Designing a minibinder against a haloacid dehalogenase type II

The binder sits on a mostly helical face of a haloacid dehalogenase type II from an uncultured Pelagimonas species, an enzyme family that removes halogens from small organic acids. The covered surface mixes a greasy patch, containing two tryptophans, with many acidic side chains and one arginine. Everything said here about structure and binding was computed, not observed in an experiment.

Target sequence: MTITTCVFDAYGTLFDVAAAARVAAEEPGREKLAEVWPQIAADWRAKQLEYSWLRAVSGAYVPFWEVTKDGLDWAMERAGLDDLELRERLLALYWELPAYKEVPFMLAHLKAAGKNCAILSNGNKDMLDGAVDSAGIGLYLDALLSVDQVGIFKPATQVYDLVGGEFGCKPEEVLFVSSNGWDAGHAAAYGFQTVWVNRMGVPMDRLPGKPAHVLSDLTTIPELV

Starting binder sequence: ITEEDIALMRRKAERLLKHGFSAKITMLALEEYLKRHPDNYTEEEIKEMLETYKEIVEELLSQ

Co-folded model of the target and the binder:
């Protein structure tokens, strides 16, 4: 096995997207949010992803930040929350997401093993810069690859082409890691050695590709290289 | 406070203000960052960073 490059999905894989709603819900004067924040986090994420897929299919690309704002607006409207200050707070927290606790150690081990480490994400570049700065993991990352470079969201094939374009590596030399079953499935079909990090404990997606590994978190990723 | 700390704070403030976030919200971002990196800074360094960050935010808003 000749893995030279480890490529990670960002939101939900390295960065805890639910943290924005969770943090805001703990703040004073947000009792309604505290009651409903898990639903808002779920709706926000679901609409964010759904809009990215629909915009890829329809050819109506906008940067992911716009998709993220649209998803939040939908989730807040459904919850009956018409609160511009809360909206601003949630959006700002999305720029500053924490990494999952195992992420820095996992990345440091991969770098010590001489591997290239990169992000491949729907997030536009400055969103990724913000999350990486917030998590303090920038020194471990050789590249931040954004779909902005190709103008179409995952799982379009052009997105996965960015890895070989950046590193000059073959698909079979890449370990691709995603918490999203659909992303892991399409990355496997593309030809990457793929890890699905099934944080939620859900069934495998019924899509063309099958990931080579299924894990519950990122802790043991360095053992696969 | 290192040059790297100042650069990080400037990037954080510039990014948030560029995207239309208020000064209040922009200030909270450093507080969240410091809470998540408790082993990186002493209490005295945290106070100094927050004061420096406030100056950076004020400078950027005056431009």
């Amino acid at each position: 096995m000749t893995i030279t490059t480890c490529v990670f999905d960002a939101y939900g894989t390295l960065f805890d997207v639910a943290a924005a709603a969770r943090v805001a819900a703990e703040e004073p004067g947000r009792e309604k949010l505290a009651e409903v924040w898990p639903q808002i986090a779920a709706d926000w994420r679901a609409k964010q992803l759904e809009y990215s897929w629909l915009r890829a299919v329809s050819g109506a690309y906008v940067p992911f930040w716009e998709v993220t704002k649209d998803g939040l607006d939908w989730a807040m409207e459904r919850a009956g929350l018409d609160d511009l200050e809360l909206r601003e707070r949630l959006l700002a927290l999305y720029w500053e997401l924490p990494a999952y606790k195992e992420v820095p150690f996992m990345l440091a081990h991969l770098k010590a093993a001489g591997k290239n480490c990169a992000i491949l994400s729907n997030g536009n570049k400055d969103m990724l810069d913000g999350a990486v700065d917030s998590a303090g993991i920038g020194l471990y990352l050789d590249a931040l690859l954004s779909v902005d470079q190709v103008g179409i969201f995952k799982p379009a094939t052009q997105v996965y082409d960015l890895v070989g374009g950046e590193f000059g590596c073959k698909p079979e030399e890449v370990l691709f890691v995603s918490s999203n079953g659909w992303d892991a499935g399409h990355a496997a079909a593309y030809g990457f050695q793929t890890v699905w990090v099934n944080r939620m404990g859900v069934p495998m997606d019924r899509l063309p590709g099958k990931p080579a590994h299924v894990l519950s978190d990122l802790t043991t990723i360095p053992e696969l290289v | 406070i290192t040059e790297e700390d100042i650069a990080l704070m400037r990037r954080k403030a510039e990014r948030l203000l560029k995207h239309g976030f208020s000064a209040k919200i922009t200030m909270l971002a450093l507080e969240e960052y410091l809470k998540r990196h408790p082993d990186n800074y002493t209490e005295e360094e945290i106070k100094e960073m927050l004061e420096t960050y406030k100056e950076i935010v004020e400078e950027l808003l005056s431009q």

The starting binder, a 63-residue minibinder, placed two helices and the loop between them on this face. From its first helix, R11 and R15 formed salt bridges with target D133, K12 formed one with target E96, and R15, L16 and H19 lay against target W95. In the loop, F21 sat among target W65, E88, L91, A92 and W95, while S22 hydrogen-bonded to E88 through both its backbone and its side chain. From the second helix, K24 paired with target E85 and E32 with target R89, and Y33 rested on target S134. This design was the first reference; each round changed one or two residues of the current reference.

The first round made the edit H19D/F21Y. H19, in the first helix, packed on target W95 and hydrogen-bonded to D126; F21 filled the greasy patch described above. H19D/F21Y, when placed in the reference, was predicted to shift binding unfavorably, and by a large margin, so the reference stayed as it was. The model settled on no reliable pose, so no new contacts could be read. An acid at position 19 would probably be repelled by target D126, but the pair does not show which edit did the harm.

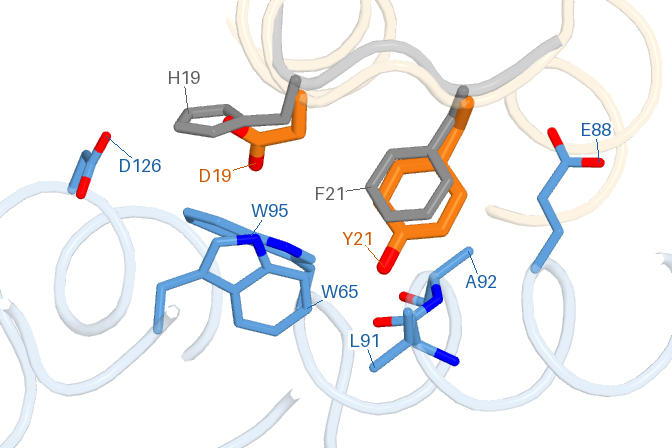
Close-up of H19D/F21Y laid onto the earlier pose, with the old side chains gray, the new ones orange and target residues W65, E88, L91, A92, W95 and D126 blue. Here and below, any dashes link polar atoms that lie close in one sampled model; only those that persist from model to model count as bonds in the text.

The next round made the edit F21L/L28F. F21 was still the loop residue in the greasy patch, and L28, in the second helix, packed on target R89. F21L/L28F appeared in the predictions to impair binding severely, and it was not kept. L21 held on to target E88 and A92 but lost W65, L91 and W95, F28 came only marginally near R89, and binder L8 newly touched D133. The smaller, non-aromatic leucine probably filled the patch less well, though L28F may have contributed.

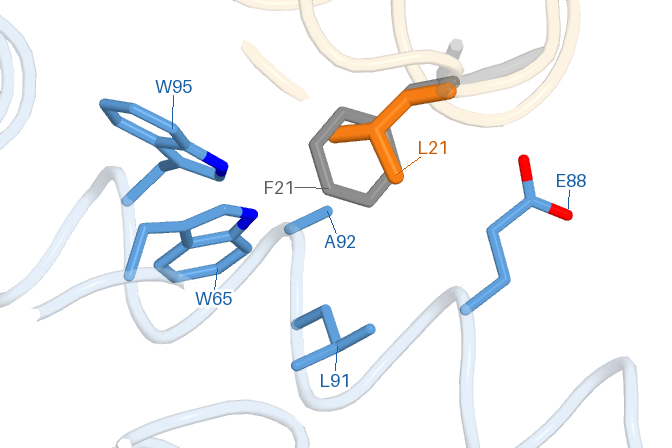
Close-up of F21L, with target residues W65, E88, L91, A92 and W95.

The edit I25Q came next. I25, in the second helix, lay against target E88 and R89. Incorporating I25Q was predicted not to alter affinity appreciably, and the reference kept its isoleucine. Q25 still packed on E88 and R89, reached A92 as well, and gained a hydrogen bond to R89. That polar gain may have been offset by the loss of a greasy side chain.

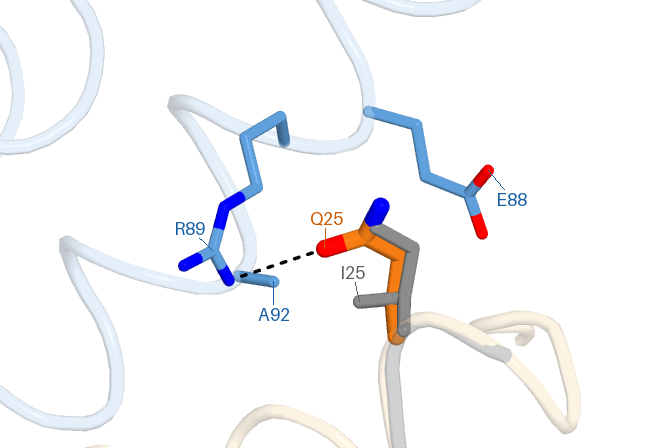
Close-up of I25Q, with target residues E88, R89 and A92.

Next, let's talk about H37D. H37, in the loop after the second helix, used its side chain to hydrogen-bond to the backbone of target S134 and also packed on A135. The edit was predicted to leave binding about where it was, and H37 stayed in the reference. D37 made no lasting contact with the target. Elsewhere, E32 gave up its salt bridge with R89 and packed on V23, L28 left R89, L8 met D133, and the R36 side chain hydrogen-bonded to the backbone of S134. These gains and losses may roughly have cancelled.

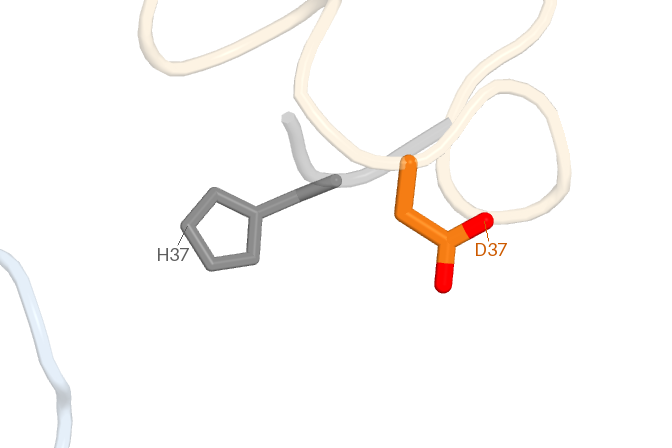
Close-up of H37D, with the old binder laid onto the new pose and no target residue close enough to be drawn.

K18E/F21M followed. K18, in the first helix, was only loosely near target D126, and F21 occupied its greasy patch. K18E/F21M, when placed in the reference, was predicted to shift binding strongly in the unfavorable direction, so neither edit was carried forward. Again the model gave no dependable pose. Reversing the charge near acidic D126 probably did not help, but the cost cannot be divided between the two edits.

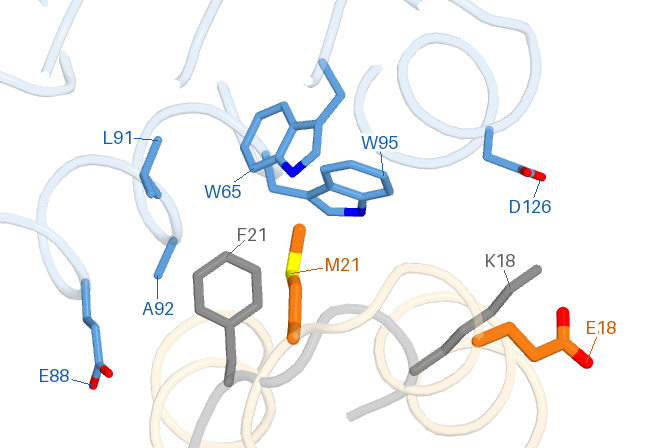
Close-up of K18E/F21M, with target residues W65, E88, L91, A92, W95 and D126.

The following round tested Y33R. Y33, in the second helix, packed on target S134. Y33R appeared in the predictions to impair binding by a large margin, and the tyrosine remained. Yet R33 still packed on S134 and added side-chain hydrogen bonds to the backbone of D133 and S134. The contacts therefore do not explain the result.

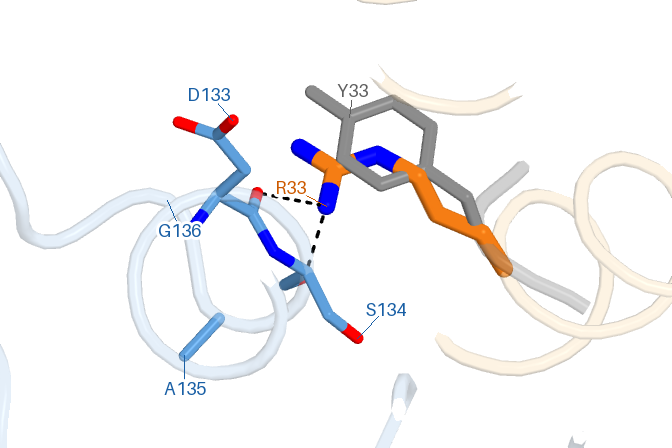
Close-up of Y33R, with target residues D133, S134, A135 and G136.

F21L returned in the edit F21L/E32G. F21 had its five neighbors in the greasy patch, and E32, in the second helix, formed a salt bridge with target R89 while lying close to the like-charged E27. Incorporating F21L/E32G was predicted to reduce affinity greatly, and the reference was unchanged. L21 again kept only E88 and A92, G32 made no steady contact, and L8 touched D133. Loss of both aromatic bulk and the charge facing R89 is a likely reason, with the shares unknown.

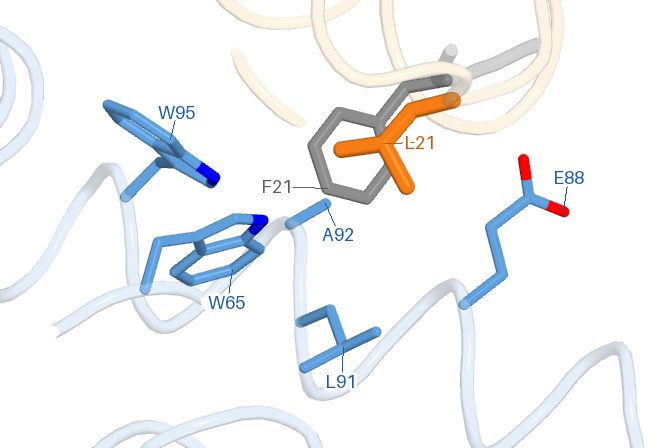
Close-up of F21L, with target residues W65, E88, L91, A92 and W95.

Now let's talk about H37V. H37 still hydrogen-bonded to the backbone of target S134 and packed on A135. The edit was predicted to make little difference to binding, and the histidine was retained. V37 had no steady contact with the target, which suggests that the contacts of H37 contributed little in the model.

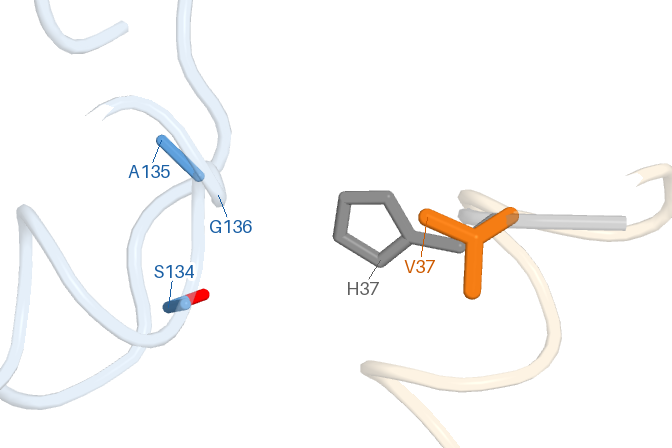
Close-up of H37V, with target residues S134, A135 and G136.

The edit A29S moved to the middle of the second helix, where A29 packed on target E96. A29S, when placed in the reference, was predicted to shift binding favorably, and the design carrying S29 became the new reference. S29 hydrogen-bonded to E96. A small polar side chain probably suits this acidic neighbor better than a methyl group does.

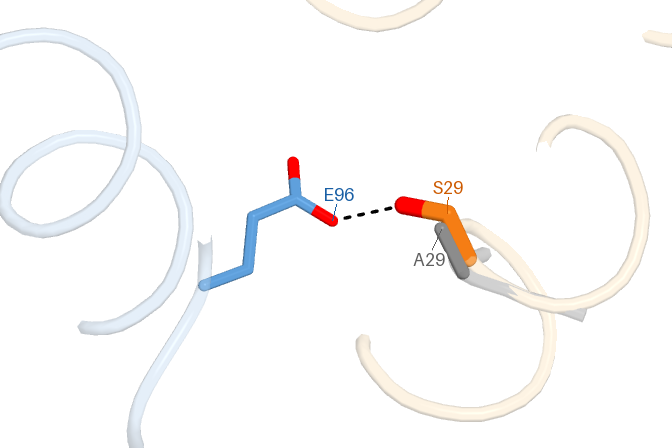
Close-up of A29S, with target residue E96.

Y33K was tried on this new reference. Y33 still packed on target S134. Y33K appeared in the predictions to impair binding by a wide margin, and Y33 stayed. K33 was only marginally near D133 and S134; R36 lost its hydrogen bond to the backbone of E96 and its packing on P98, and H37 lost its hydrogen bond to the backbone of S134. Lysine lacks the aromatic ring of tyrosine, which may be why this edge of the interface loosened.

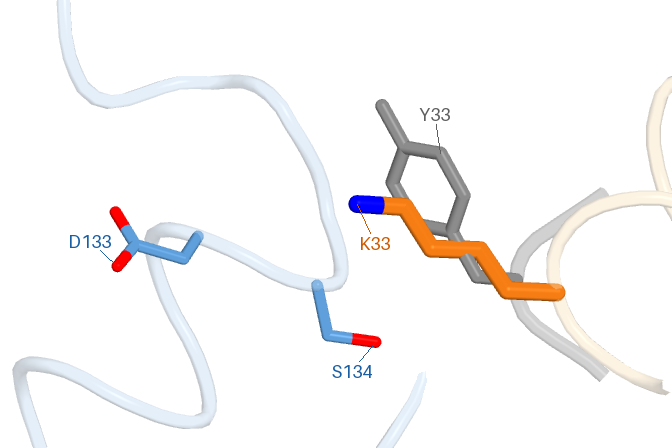
Close-up of Y33K, with target residues D133 and S134.

H37G came next, at the loop position that touched target S134 and A135. Incorporating H37G was predicted to reduce affinity by a large amount, and H37 was kept. G37 made no steady contact, while K12 additionally packed on E96. Aspartate and valine had lost the same contacts at little predicted cost, so that loss alone is a poor explanation; the greater flexibility of glycine may have unsettled the loop.

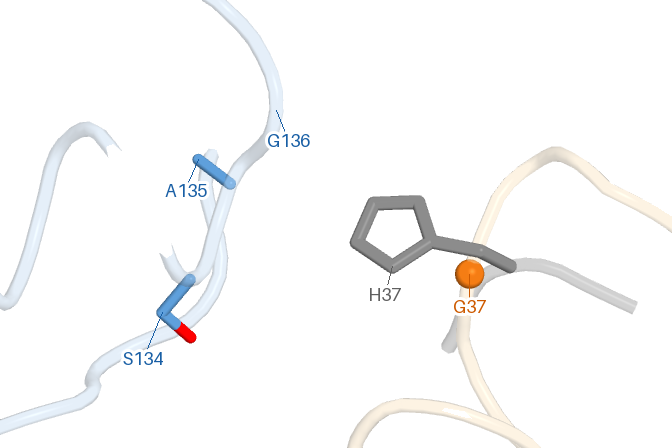
Close-up of H37G, with target residues S134, A135 and G136.

Let's talk about F21R, made this time without a partner. F21 still packed on target W65, E88, L91, A92 and W95. The edit was predicted to hurt binding badly, and F21 remained in the reference. No trustworthy pose emerged. A long, charged side chain is probably a poor match for a site lined largely by greasy residues.

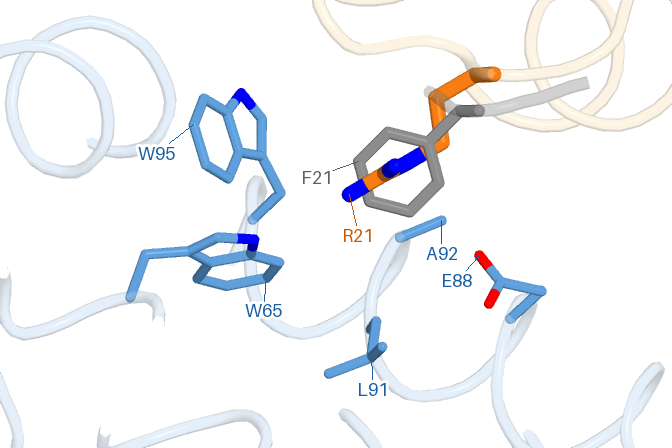
Close-up of F21R, with target residues W65, E88, L91, A92 and W95.

E32D shortened an acid in the second helix. E32 formed a salt bridge with target R89, with the like-charged E27 nearby. E32D, when placed in the reference, was predicted to leave binding about where it was, and the glutamate was retained. D32 kept the salt bridge with R89 and was no longer close to E27, and K12 also packed on E96. Keeping the negative charge is probably what preserved the pairing.

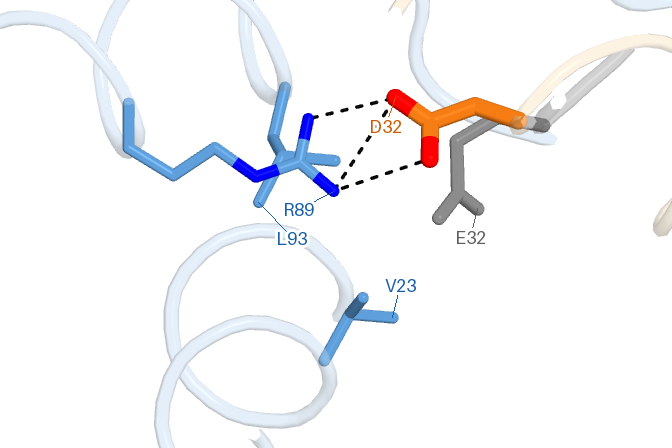
Close-up of E32D, with target residues V23, R89 and L93.

E32Q then removed that charge while keeping similar size. E32 had the same salt bridge with target R89 and the same acidic neighbor, E27. E32Q appeared in the predictions to impair binding, and it was not adopted. Q32 came only loosely near V23, R89 and L93, and F21 lost its packing on W95. Without its charge, the side chain could no longer form a salt bridge with R89, a likely reason for the decline.

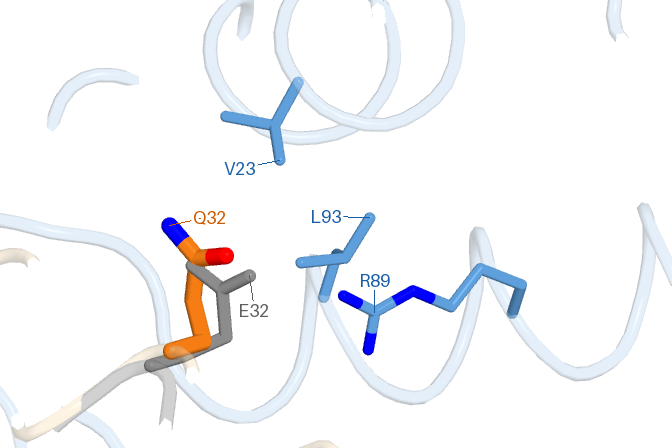
Close-up of E32Q, with target residues V23, R89 and L93.

The next edit was H19Y/R36N. H19 packed on target W95 and D126 and hydrogen-bonded to D126. The R36 side chain, in the second helix, hydrogen-bonded to S134 and to the backbone of E96, and packed on P98. Incorporating H19Y/R36N was predicted to boost affinity, and both edits entered the reference. Y19 packed on W65, W95 and D126 and hydrogen-bonded to N124 and D126; N36 made no steady contact, and R15 no longer packed on G130. The larger aromatic ring of tyrosine probably explains much of the added contact, but the separate effect of R36N is unknown.

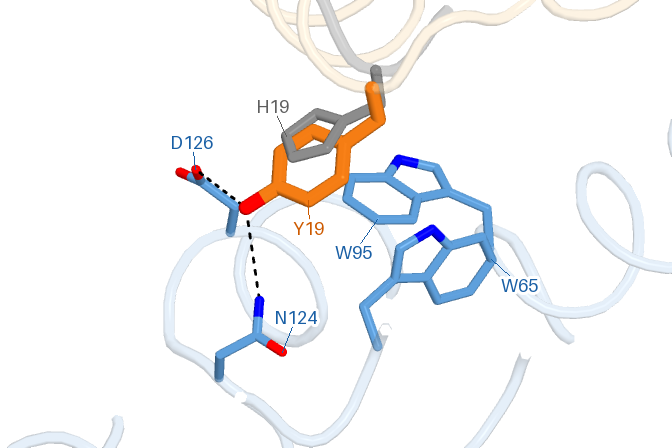
Close-up of H19Y, with target residues W65, W95, N124 and D126.

That round closed the series, leaving the design with H19Y, A29S and R36N as the overall best, predicted to bind better than the starting binder.

Final binder sequence: ITEEDIALMRRKAERLLKYGFSAKITMLSLEEYLKNHPDNYTEEEIKEMLETYKEIVEELLSQ

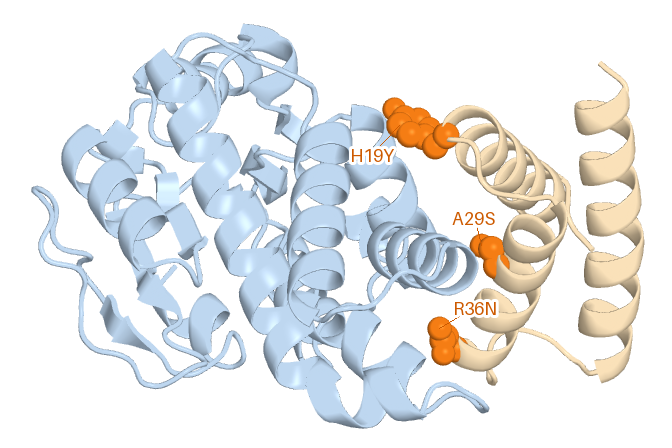
The whole final complex, with the target pale blue, the binder pale orange and the side chains that differ from the start shown as orange spheres.

For this target, the predictions favor a binder that fills the greasy patch around W65, L91, A92 and W95 with phenylalanine at position 21. Arginine there was strongly disfavored by itself; leucine, methionine and tyrosine failed only alongside other edits, so their own costs are less certain. Position 19 seems to want an aromatic side chain that can also hydrogen-bond near D126, as tyrosine does, although its gain came together with R36N. An acid at 19 looks unwise, with similar doubt. Position 29 favors a small polar residue facing E96, and position 32 an acid facing R89, where either glutamate or aspartate serves. Position 33 favors tyrosine over lysine or arginine, for reasons the contacts only partly show. Position 25 tolerates isoleucine or glutamine. Position 37 tolerates histidine, aspartate or valine, but glycine is best avoided. The basic residues R11, K12, R15, K18 and K24 face target acids in the final model, which makes them sensible to keep, though only K18 was ever changed, and never alone.